# Mutating a nanobody against a bacterial dienelactone hydrolase

The starting design was a 124-residue nanobody (VHH) aimed at a bacterial dienelactone hydrolase. Nothing here was made or assayed, so all structures and binding effects are predictions.

Target: MKFDRFFIPSREAGVQLEIAAASPQHDGPYPTIIFNHGSTGIGRNKSLYRRTISPAVVANYFTNRGWMILFPQRRGRGKSGGIYGEGLAQDGSGYSCDVDIAIAGFERAIEDVDAVVDHLRERPDVDQSQLAIAGVSRGGILAIAYAGMRPNTFKGAINFNGGWLGRACPSHEIVNPNLFERGASAGIATLWLHGSYDQYYRIGHCRKNFERFTAAGGQGKFVSAPMGHALMFKPALWKNHIDQYLDSL

Starting nanobody: QVKLEESGGGLVQAGGSLRLSCAASERTVITRTKAWFRQAPGAEREFVAVIYGRSGITYYADSVKGRFTISRDNAKVTVYLQMNNLKREDTAVYFCAVAKNSDYLFAKEDYAYWGQGTQVTVSS

Modelled complex:
């Protein structure tokens, strides 16, 4: 696979986003997927903000399937500009359980995905008829919600272990279903991949989120696998499901 | 001193509708999270609905979901509860309340200010 790294303007004036990218060895244009990173534990360790997140396991899988994959770093993450602020508590204790703070942080992340989509539309090496969005943890729920909030953008959406607030926040029962329901109007089938013993997003909560998503008109398939929060790093558990999903697009 | 004034209670036949209003005396609570609770005779005060102050997200007790709607008018510093398809078990005193924060807000202890309550009675 071919690697690239570049910067794009964000929707915040004067602030750029780092994009790590991987593409097949053959020439494009390529079907293209945006892969959204998750959070950094409980949000207290600022040194973790600056590591560029571009998981090789996912890059290898998608490039072997003929897809270009982009790993955008949201504001304040990786080498992107701006200050990281996706629902942090004012007292420095990490991610807030406050519903309004959590939602404001999510809406900020949506703007960063908007900037990535703006960039994709200008690229001659992107097959504009074959766009997909995916992510892990916070990036997973972001991907599902984005597809519905911006319909007619993506033909596929893939969720790895998605959630915005973990079970340490009782308000996860309010925030996570609300955000997933924003994806219900996407008009595309989605794929949800969850670890059955995930310690942050328990499988019962994840099934309830999917049930509320489908009750609101969302489409897709829920797959659980015998794994925890690290399911993305175990392609033996998800490869066949994503193969079938991509073949159906 | 934040004062909350409920209105719109009364007697209604089963299957009917009522709209409760709760006006706050202070504009300082415009963006604060607000909720409705109710208390039937001999019961503890129970959560009915919440509207989160900045996001506008709403959440409902299972017993009223699909029948009740919480809404707000920030210009009037007022929160509403539209109650449709009323049932005998909805008979209670209804209280509006302003939250201490915007966390998980289903217990009465999460709320800083309370109205006096307005009676809703559903006849068969």
């Amino acid at each position: 696979m071919k690697f690239d790294r570049f910067f794009i303007p964000s929707r915040e004036a004067g602030v750029q986003l780092e994009i790590a990218a991987a593409s097949p060895q053959h020439d494009g244009p390529y079907p293209t997927i945006i892969f959204n990173h998750g959070s950094t534990g409980i949000g207290r360790n600022k040194s973790l903000y600056r590591r560029t997140i571009s998981p090789a396991v996912v890059a290898n899988y998608f490039t072997n399937r003929g897809w270009m994959i982009l790993f955008p770093q949201r504001r304040g993450r990786g080498k992107s500009g701006g200050i990281y602020g996706e629902g942090l508590a004012q007292d420095g204790s990490g991610y807030s359980c406050d519903v309004d703070i959590a939602i404001a942080g999510f809406e900020r992340a949506i703007e960063d995905v908007d900037a990535v989509v703006d960039h994709l539309r200008e690229r001659p090496d992107v097959d504009q008829s074959q766009l997909a969005i995916a992510g892990v943890s916070r990036g997973g729920i972001l991907a599902i919600a984005y597809a519905g909030m911006r319909p007619n953008t993506f033909k596929g959406a893939i969720n790895f272990n998605g959630g915005w607030l973990g079970r340490a926040c009782p308000s996860h029962e309010i925030v996570n279903p609300n955000l997933f329901e924003r994806g219900a109007s996407a008009g595309i089938a989605t794929l949800w991949l969850h670890g059955s013993y995930d310690q942050y997003y328990r499988i019962g909560h994840c099934r309830k989120n999917f049930e509320r998503f489908t009750a609101a008109g969302g489409q897709g398939k829920f797959v659980s696998a015998p794994m925890g929060h690290a399911l993305m790093f175990k392609p033996a558990l998800w490869k066949n499901h994503i193969d079938q999903y991509l073949d159906s697009l | 001193q934040v004062k909350l004034e409920e209105s719109g209670g009364g007697l209604v036949q089963a299957g009917g509708s009522l709209r409760l209003s709760c006006a706050a005396s202070e504009r300082t609570v415009i963006t604060r999270t607000k909720a409705w609770f109710r208390q039937a005779p001999g019961a503890e005060r129970e959560f009915v609905a919440v509207i989160y102050g900045r996001s506008g997200i709403t959440y409902y007790a299972d017993s009223v979901k699909g029948r009740f709607t919480i809404s707000r008018d920030n210009a009037k510093v007022t929160v509403y509860l539209q109650m449709n398809n009323l049932k005998r078990e909805d008979t209670a005193v209804y209280f509006c309340a302003v939250a201490k924060n915007s966390d998980y807000l289903f217990a009465k202890e999460d709320y800083a200010y309370w109205g006096q309550g307005t009676q809703v009675t559903v006849s068969s």

Numbering runs sequentially along each chain, without an antibody scheme. The nanobody sat on a largely helical patch, where the target's acidic Asp98 and Asp100 lay beside the hydrophobic Val99, Ile103 and Ile174. CDR2 (including positions 52–59) and CDR3 (including 101–106) made most of the contacts. Each round was compared with the parent, the best design up to that point.

## Round 1: Tyr52→Trp/Tyr59→Ile/Ser102→Glu/Phe106→Leu

The binder's three aromatics had packed against target Ile174, with Tyr52 also reaching Val99. Ser102 had hydrogen-bonded to the target's Asp98, Val99 and Asp100.

The calculation strongly disfavored the variant. No reliable pose emerged, though glutamate between two target aspartates is a plausible source of repulsion.

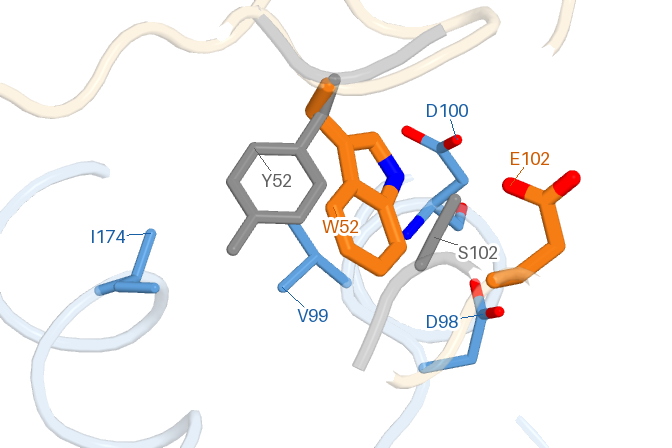
Ser102→Glu and Tyr52→Trp overlaid on the parent's pose near Asp98, Val99, Asp100 and Ile174, with old side chains gray, new ones orange and target residues blue. Throughout, dashed lines are the polar contacts of just the one model drawn; some don't hold up in repeat predictions, and the text doesn't count them.

## Round 2: Arg54→Tyr/Tyr59→Arg/Ser102→Tyr/Phe106→Pro

Binder Arg54 had rested on target Asp100 and made a backbone hydrogen bond to it. Ser102 also bonded to Asp100, while Tyr59 and Phe106 covered Ile174.

Predicted binding was much weaker. The complex could not be modelled confidently, but losing a positive charge near Asp100 or kinking CDR3 with proline may have hurt.

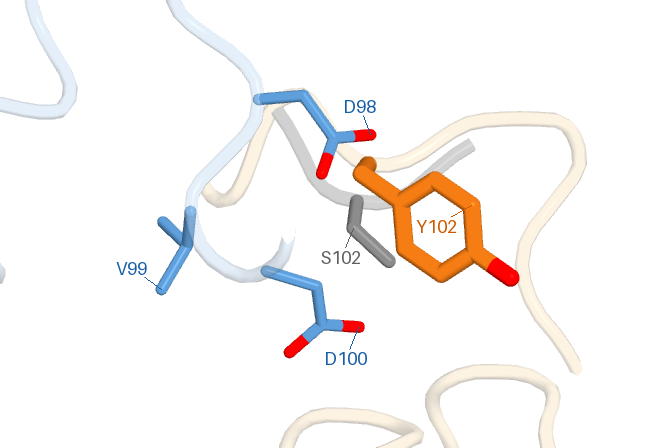
Ser102→Tyr overlaid on the parent's pose beside target Asp98, Val99 and Asp100.

## Round 3: Ser55→His/Tyr59→Val/Asp103→Glu/Tyr104→Met

In CDR2, Ser55 had hydrogen-bonded to target Asp100 and touched Ile103, and Tyr59 lay on Ile174. In CDR3, Asp103 grazed the target's Cys97–Val99 stretch and Ser171, and Tyr104 packed against Pro170 and Ser171.

The predicted effect was strongly negative. With no trustworthy pose, the cause stayed unclear.

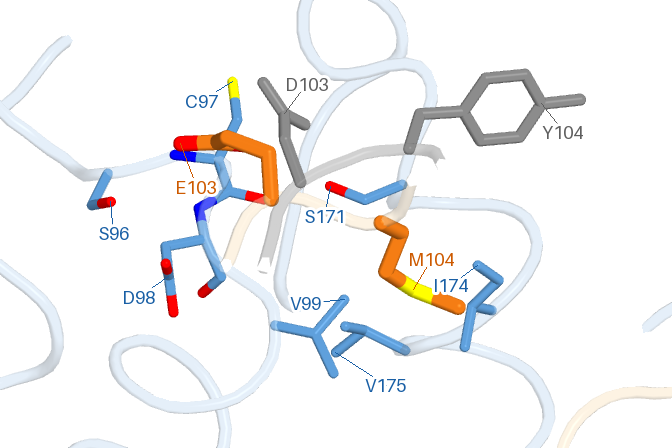
Tyr104→Met and Asp103→Glu overlaid on the parent's pose near target Cys97, Asp98, Val99 and Ser171.

## Round 4: Ile57→Leu/Tyr59→Trp/Asp103→Tyr

Binder Ile57 had packed against target Ile103 and Asn178, and Tyr59 against Ile174. The binder's Asp103 sat at the fringe, near target Asp98.

This variant was predicted to bind better and became the parent. Leu57 kept the same partners, Trp59 extended to Pro177 and Arg212, and Tyr103 settled on Cys97 and Asp98, although Ser102 lost its backbone bond to Asp98. Broader packing and one less acid facing Asp98 may both have helped.

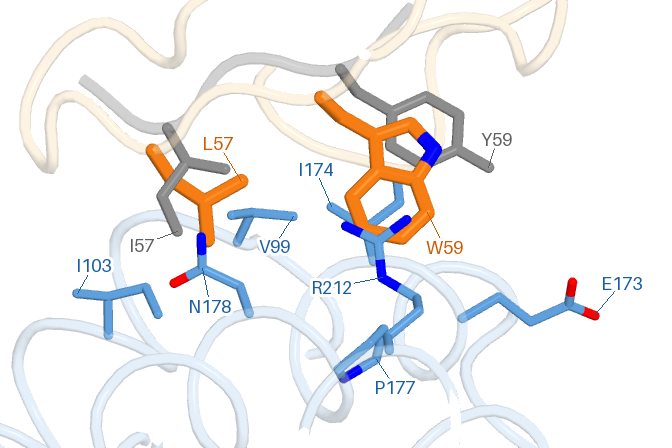
Ile57→Leu and Tyr59→Trp with target Ile103, Ile174, Pro177, Asn178 and Arg212.

## Round 5: Tyr103→Asn

The binder's new Tyr103 had been lying against target Cys97 and Asp98.

Replacing it was predicted to boost binding, so Asn103 was carried forward. Asparagine only brushed Cys97, Asp98 and Val99, while neighboring Ser102 now packed on Asp100. The ring was evidently dispensable, and a small neutral residue may have let the loop sit more comfortably.

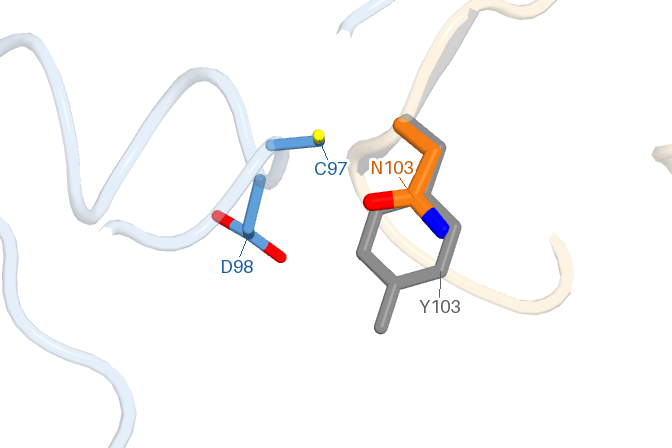
Tyr103→Asn beside target Cys97 and Asp98.

## Round 6: Thr33→Asp/Ser55→Asp/Phe106→Val

Thr33, in CDR1, had skimmed target Asp100, and Ser55 had hydrogen-bonded to it and touched Ile103. Phe106 had packed against Ile174.

The variant was predicted to bind far worse. It gave no convincing pose, but placing two carboxylates near Asp100 probably created repulsion.

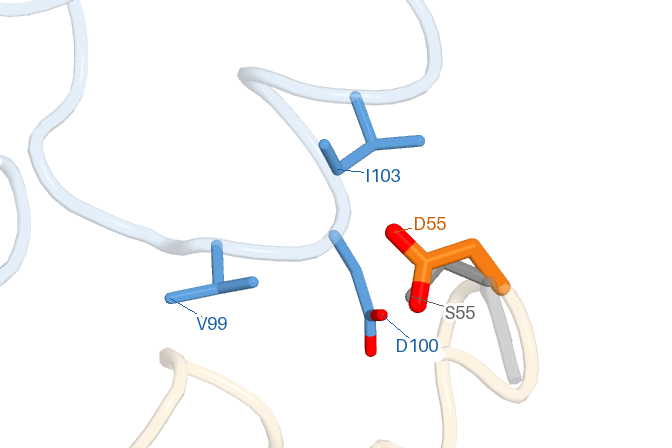
Ser55→Asp overlaid on the parent's pose near target Val99, Asp100 and Ile103.

## Round 7: Tyr52→Met/Ser55→Tyr/Trp59→Leu/Ser102→Lys

Binder Tyr52 had covered target Val99 and Ile174, and Trp59 had spanned Ile174, Pro177 and Arg212. Both serines hydrogen-bonded to Asp100.

The calculation favored the combination, making it the new parent. Lys102 formed salt bridges with Asp98 and Asp100. Met52 kept the tyrosine's partners, Tyr55 packed on Asp100 and Ile103, and Leu59 on Glu173 and Ile174.

Elsewhere, binder Leu57 gained Val99 and Val175, Thr58 gained a backbone bond to Asn178, Phe106 left Ile174, and framework Lys65 no longer faced the like-charged Arg212. Charge pairing and a resettled CDR2 are likely contributors, though no mutation was isolated.

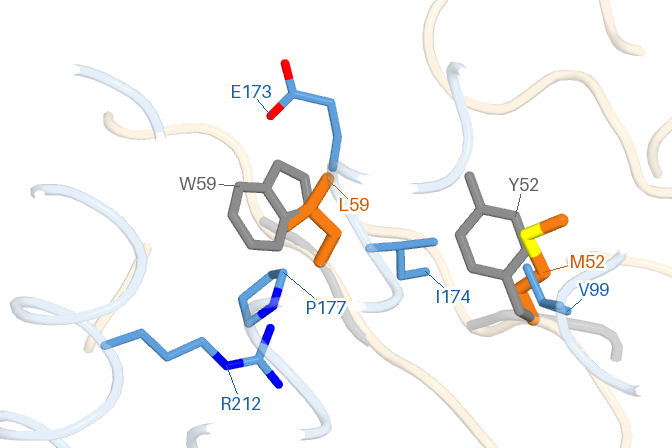
Trp59→Leu and Tyr52→Met, with the old binder overlaid on the new pose, near target Val99, Glu173, Ile174 and Arg212.

## Round 8: Thr58→Val/Leu59→Glu/Lys102→Arg

Binder Thr58 had hydrogen-bonded to target Asn178 through its backbone, and to Arg212 through both backbone and side chain. Leu59 packed on Glu173 and Ile174, and Lys102 bridged Asp98 and Asp100.

These mutations were predicted to diminish binding sharply. Val58, lacking a hydroxyl, kept only the Asn178 bond, Arg102 paired with Asp100 alone, and binder Lys65 lost a salt bridge to target Glu211. Glu59 stayed on Ile174 and gained a salt bridge to Arg212, apparently too little to compensate.

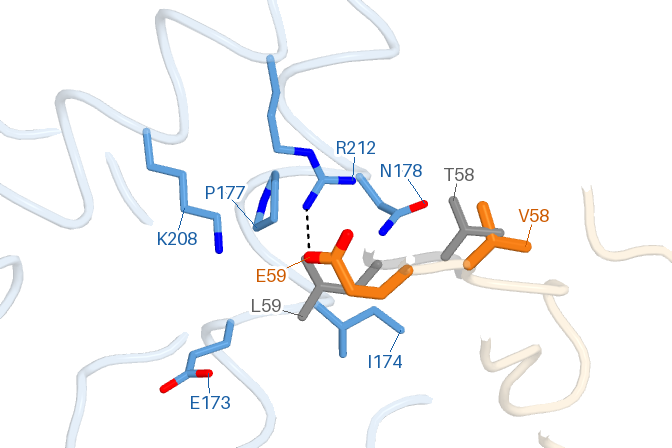
Leu59→Glu and Thr58→Val with target Glu173, Ile174, Asn178 and Arg212.

## Round 9: Gly53→Asp/Thr58→Pro/Leu105→Thr

Binder Gly53 had lightly touched target Val99 and Asp100. Thr58 bonded to Asn178 and Arg212, and Leu105 packed against Ile174.

Predicted binding was far weaker, and no dependable pose was found. Proline lacks both a backbone NH and threonine's hydroxyl, and a side chain at 53 may have crowded the target.

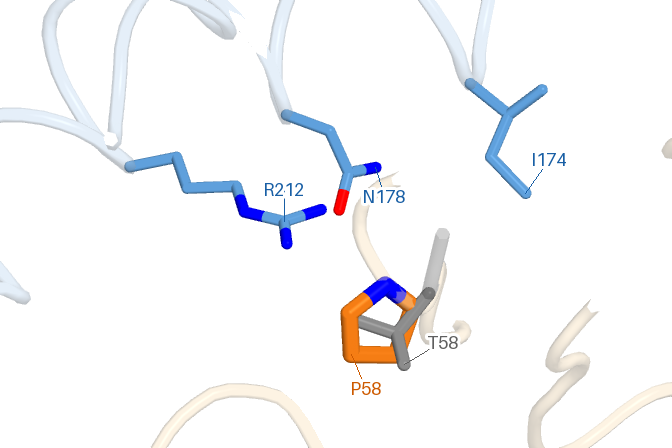
Thr58→Pro overlaid on the parent's pose near target Ile174, Asn178 and Arg212.

## Round 10: Gly53→Arg/Leu57→Gly/Leu59→Asp/Leu105→Phe

Binder Leu57 had nestled among the target's Val99, Ile103, Ile174, Val175 and Asn178. Leu59 and Leu105 also touched Ile174, and Gly53 lay near Asp100.

The set was heavily disfavored by the calculation. Its placement was uncertain, but glycine would presumably empty the hydrophobic site, and Asp59 would bring an acid near Glu173.

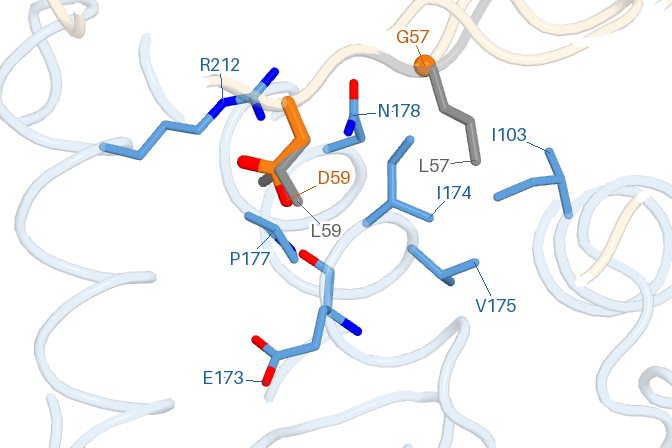
Leu57→Gly and Leu59→Asp overlaid on the parent's pose near target Ile103, Glu173, Ile174 and Val175.

## Round 11: Met52→Ile/Leu57→Ile/Leu105→Gly/Phe106→Tyr

Binder Met52 and Leu57 had shared target Val99 and Ile174. Leu105 also lay on Ile174, and Phe106 on Glu173.

The predicted effect was large and negative. Ile52 kept its partners, but Ile57 lost Val99 and Val175, and neither Gly105 nor Tyr106 held a steady contact. Binder Tyr55 gained target Ala104, while Thr58 lost its bonds to Asn178 and Arg212. Isoleucine's branching near the backbone may have shifted CDR2, although removing Leu105 could matter as much.

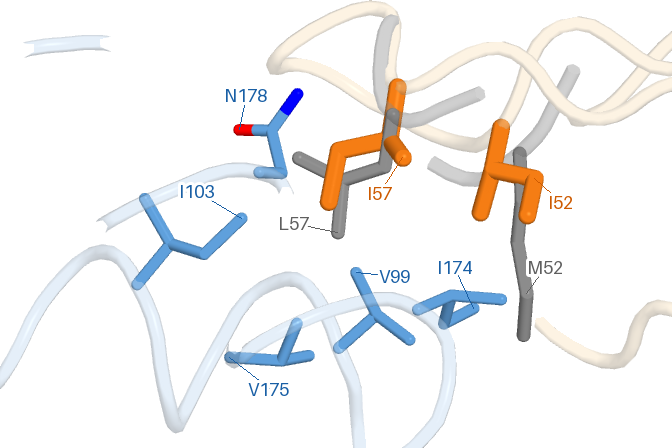
Leu57→Ile and Met52→Ile with target Val99, Ile103, Ile174 and Val175.

## Round 12: Gly53→Arg/Arg54→Gly/Leu57→Phe

Binder Gly53 had grazed target Val99 and Asp100, Arg54 had a backbone bond to Asp100, and Leu57 filled the hydrophobic site.

This variant was predicted to bind much worse, and its pose was unreliable. Arginine at 53 or a ring at 57 may have been too bulky.

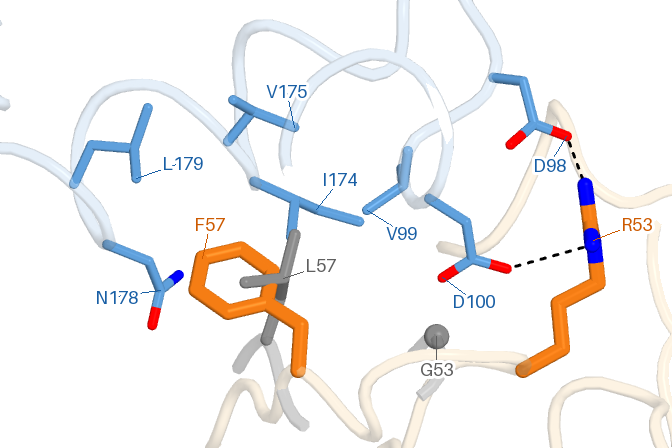
Leu57→Phe and Gly53→Arg near target Val99, Asp100, Ile174 and Val175.

## Round 13: Gly53→Arg/Tyr55→Leu/Thr58→Ser

Next to Gly53, binder Tyr55 had packed on target Asp100 and Ile103, while Thr58 bonded to Asn178 and Arg212.

Predicted binding fell steeply, with no credible pose. Serine keeps a hydroxyl, so suspicion falls more on Arg53, though it was never tested alone.

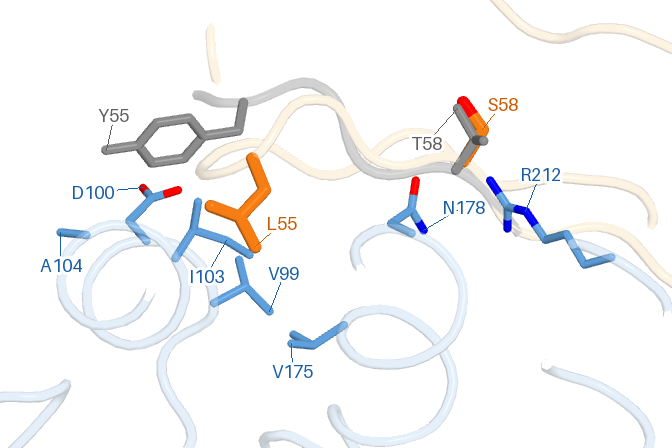
Tyr55→Leu and Thr58→Ser overlaid on the parent's pose near target Asp100, Ile103, Asn178 and Arg212.

## Round 14: Tyr55→Ala/Asn101→Lys/Tyr104→Ile

Binder Tyr55 had leaned on target Asp100 and Ile103. Neither Asn101 nor Tyr104 had a persistent target contact in the parent.

The predicted effect was positive, and the mutations were kept. Ala55 only skimmed Asp100, Ile103 and Arg182, and Lys101 and Ile104 made no steady contact, but Lys102 now also packed against both aspartates. The contacts explain little, though extra positive charge near the acidic patch may have helped.

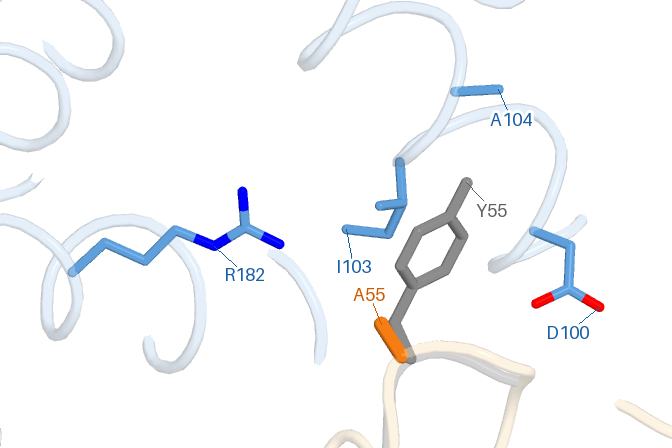
Tyr55→Ala near target Asp100, Ile103, Ala104 and Arg182.

## What the predictions favor at this site

The round 14 variant was the best overall, with a confidently modelled interface and far stronger predicted binding than the start. It carried Met52, Ala55, Leu57, Leu59, Lys101, Lys102, Asn103 and Ile104.

Final nanobody: QVKLEESGGGLVQAGGSLRLSCAASERTVITRTKAWFRQAPGAEREFVAVIMGRAGLTLYADSVKGRFTISRDNAKVTVYLQMNNLKREDTAVYFCAVAKKKNILFAKEDYAYWGQGTQVTVSS

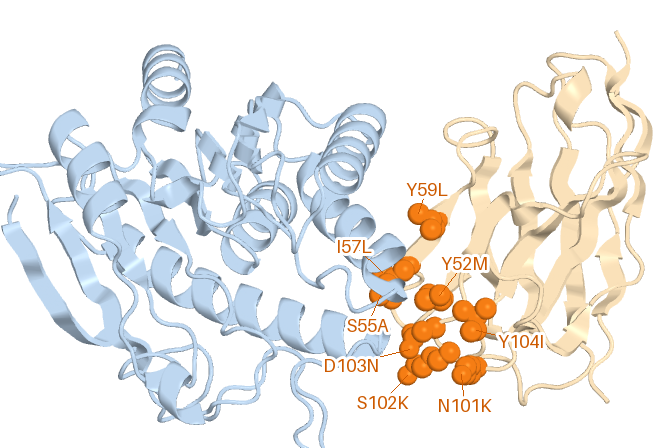
The final complex, with the target pale blue, the binder pale orange and side chains that differ from the start as orange spheres.

The predictions favored flexible aliphatic side chains on the target's hydrophobic patch. Binder Leu57 reached Val99, Ile103, Ile174 and Val175, while Met52, Leu59 and Leu105 surrounded Ile174 and Phe106 rested on Glu173.

At the acidic patch, they favored Lys102 bridging target Asp98 and Asp100, Arg54 with its backbone bond to Asp100, and a small neutral Asn103, which ended up bonding to the Val99 backbone. On the other side, binder Thr58 held target Asn178 and Arg212 through hydrogen bonds. Position 55 needed no large side chain.

The changes to avoid appear to be new acids near Asp98 and Asp100, replacing Gly53, losing Thr58's hydrogen bonds, and trading away Leu57 or Leu105. Each came with other mutations, so these warnings are inferences from combinations.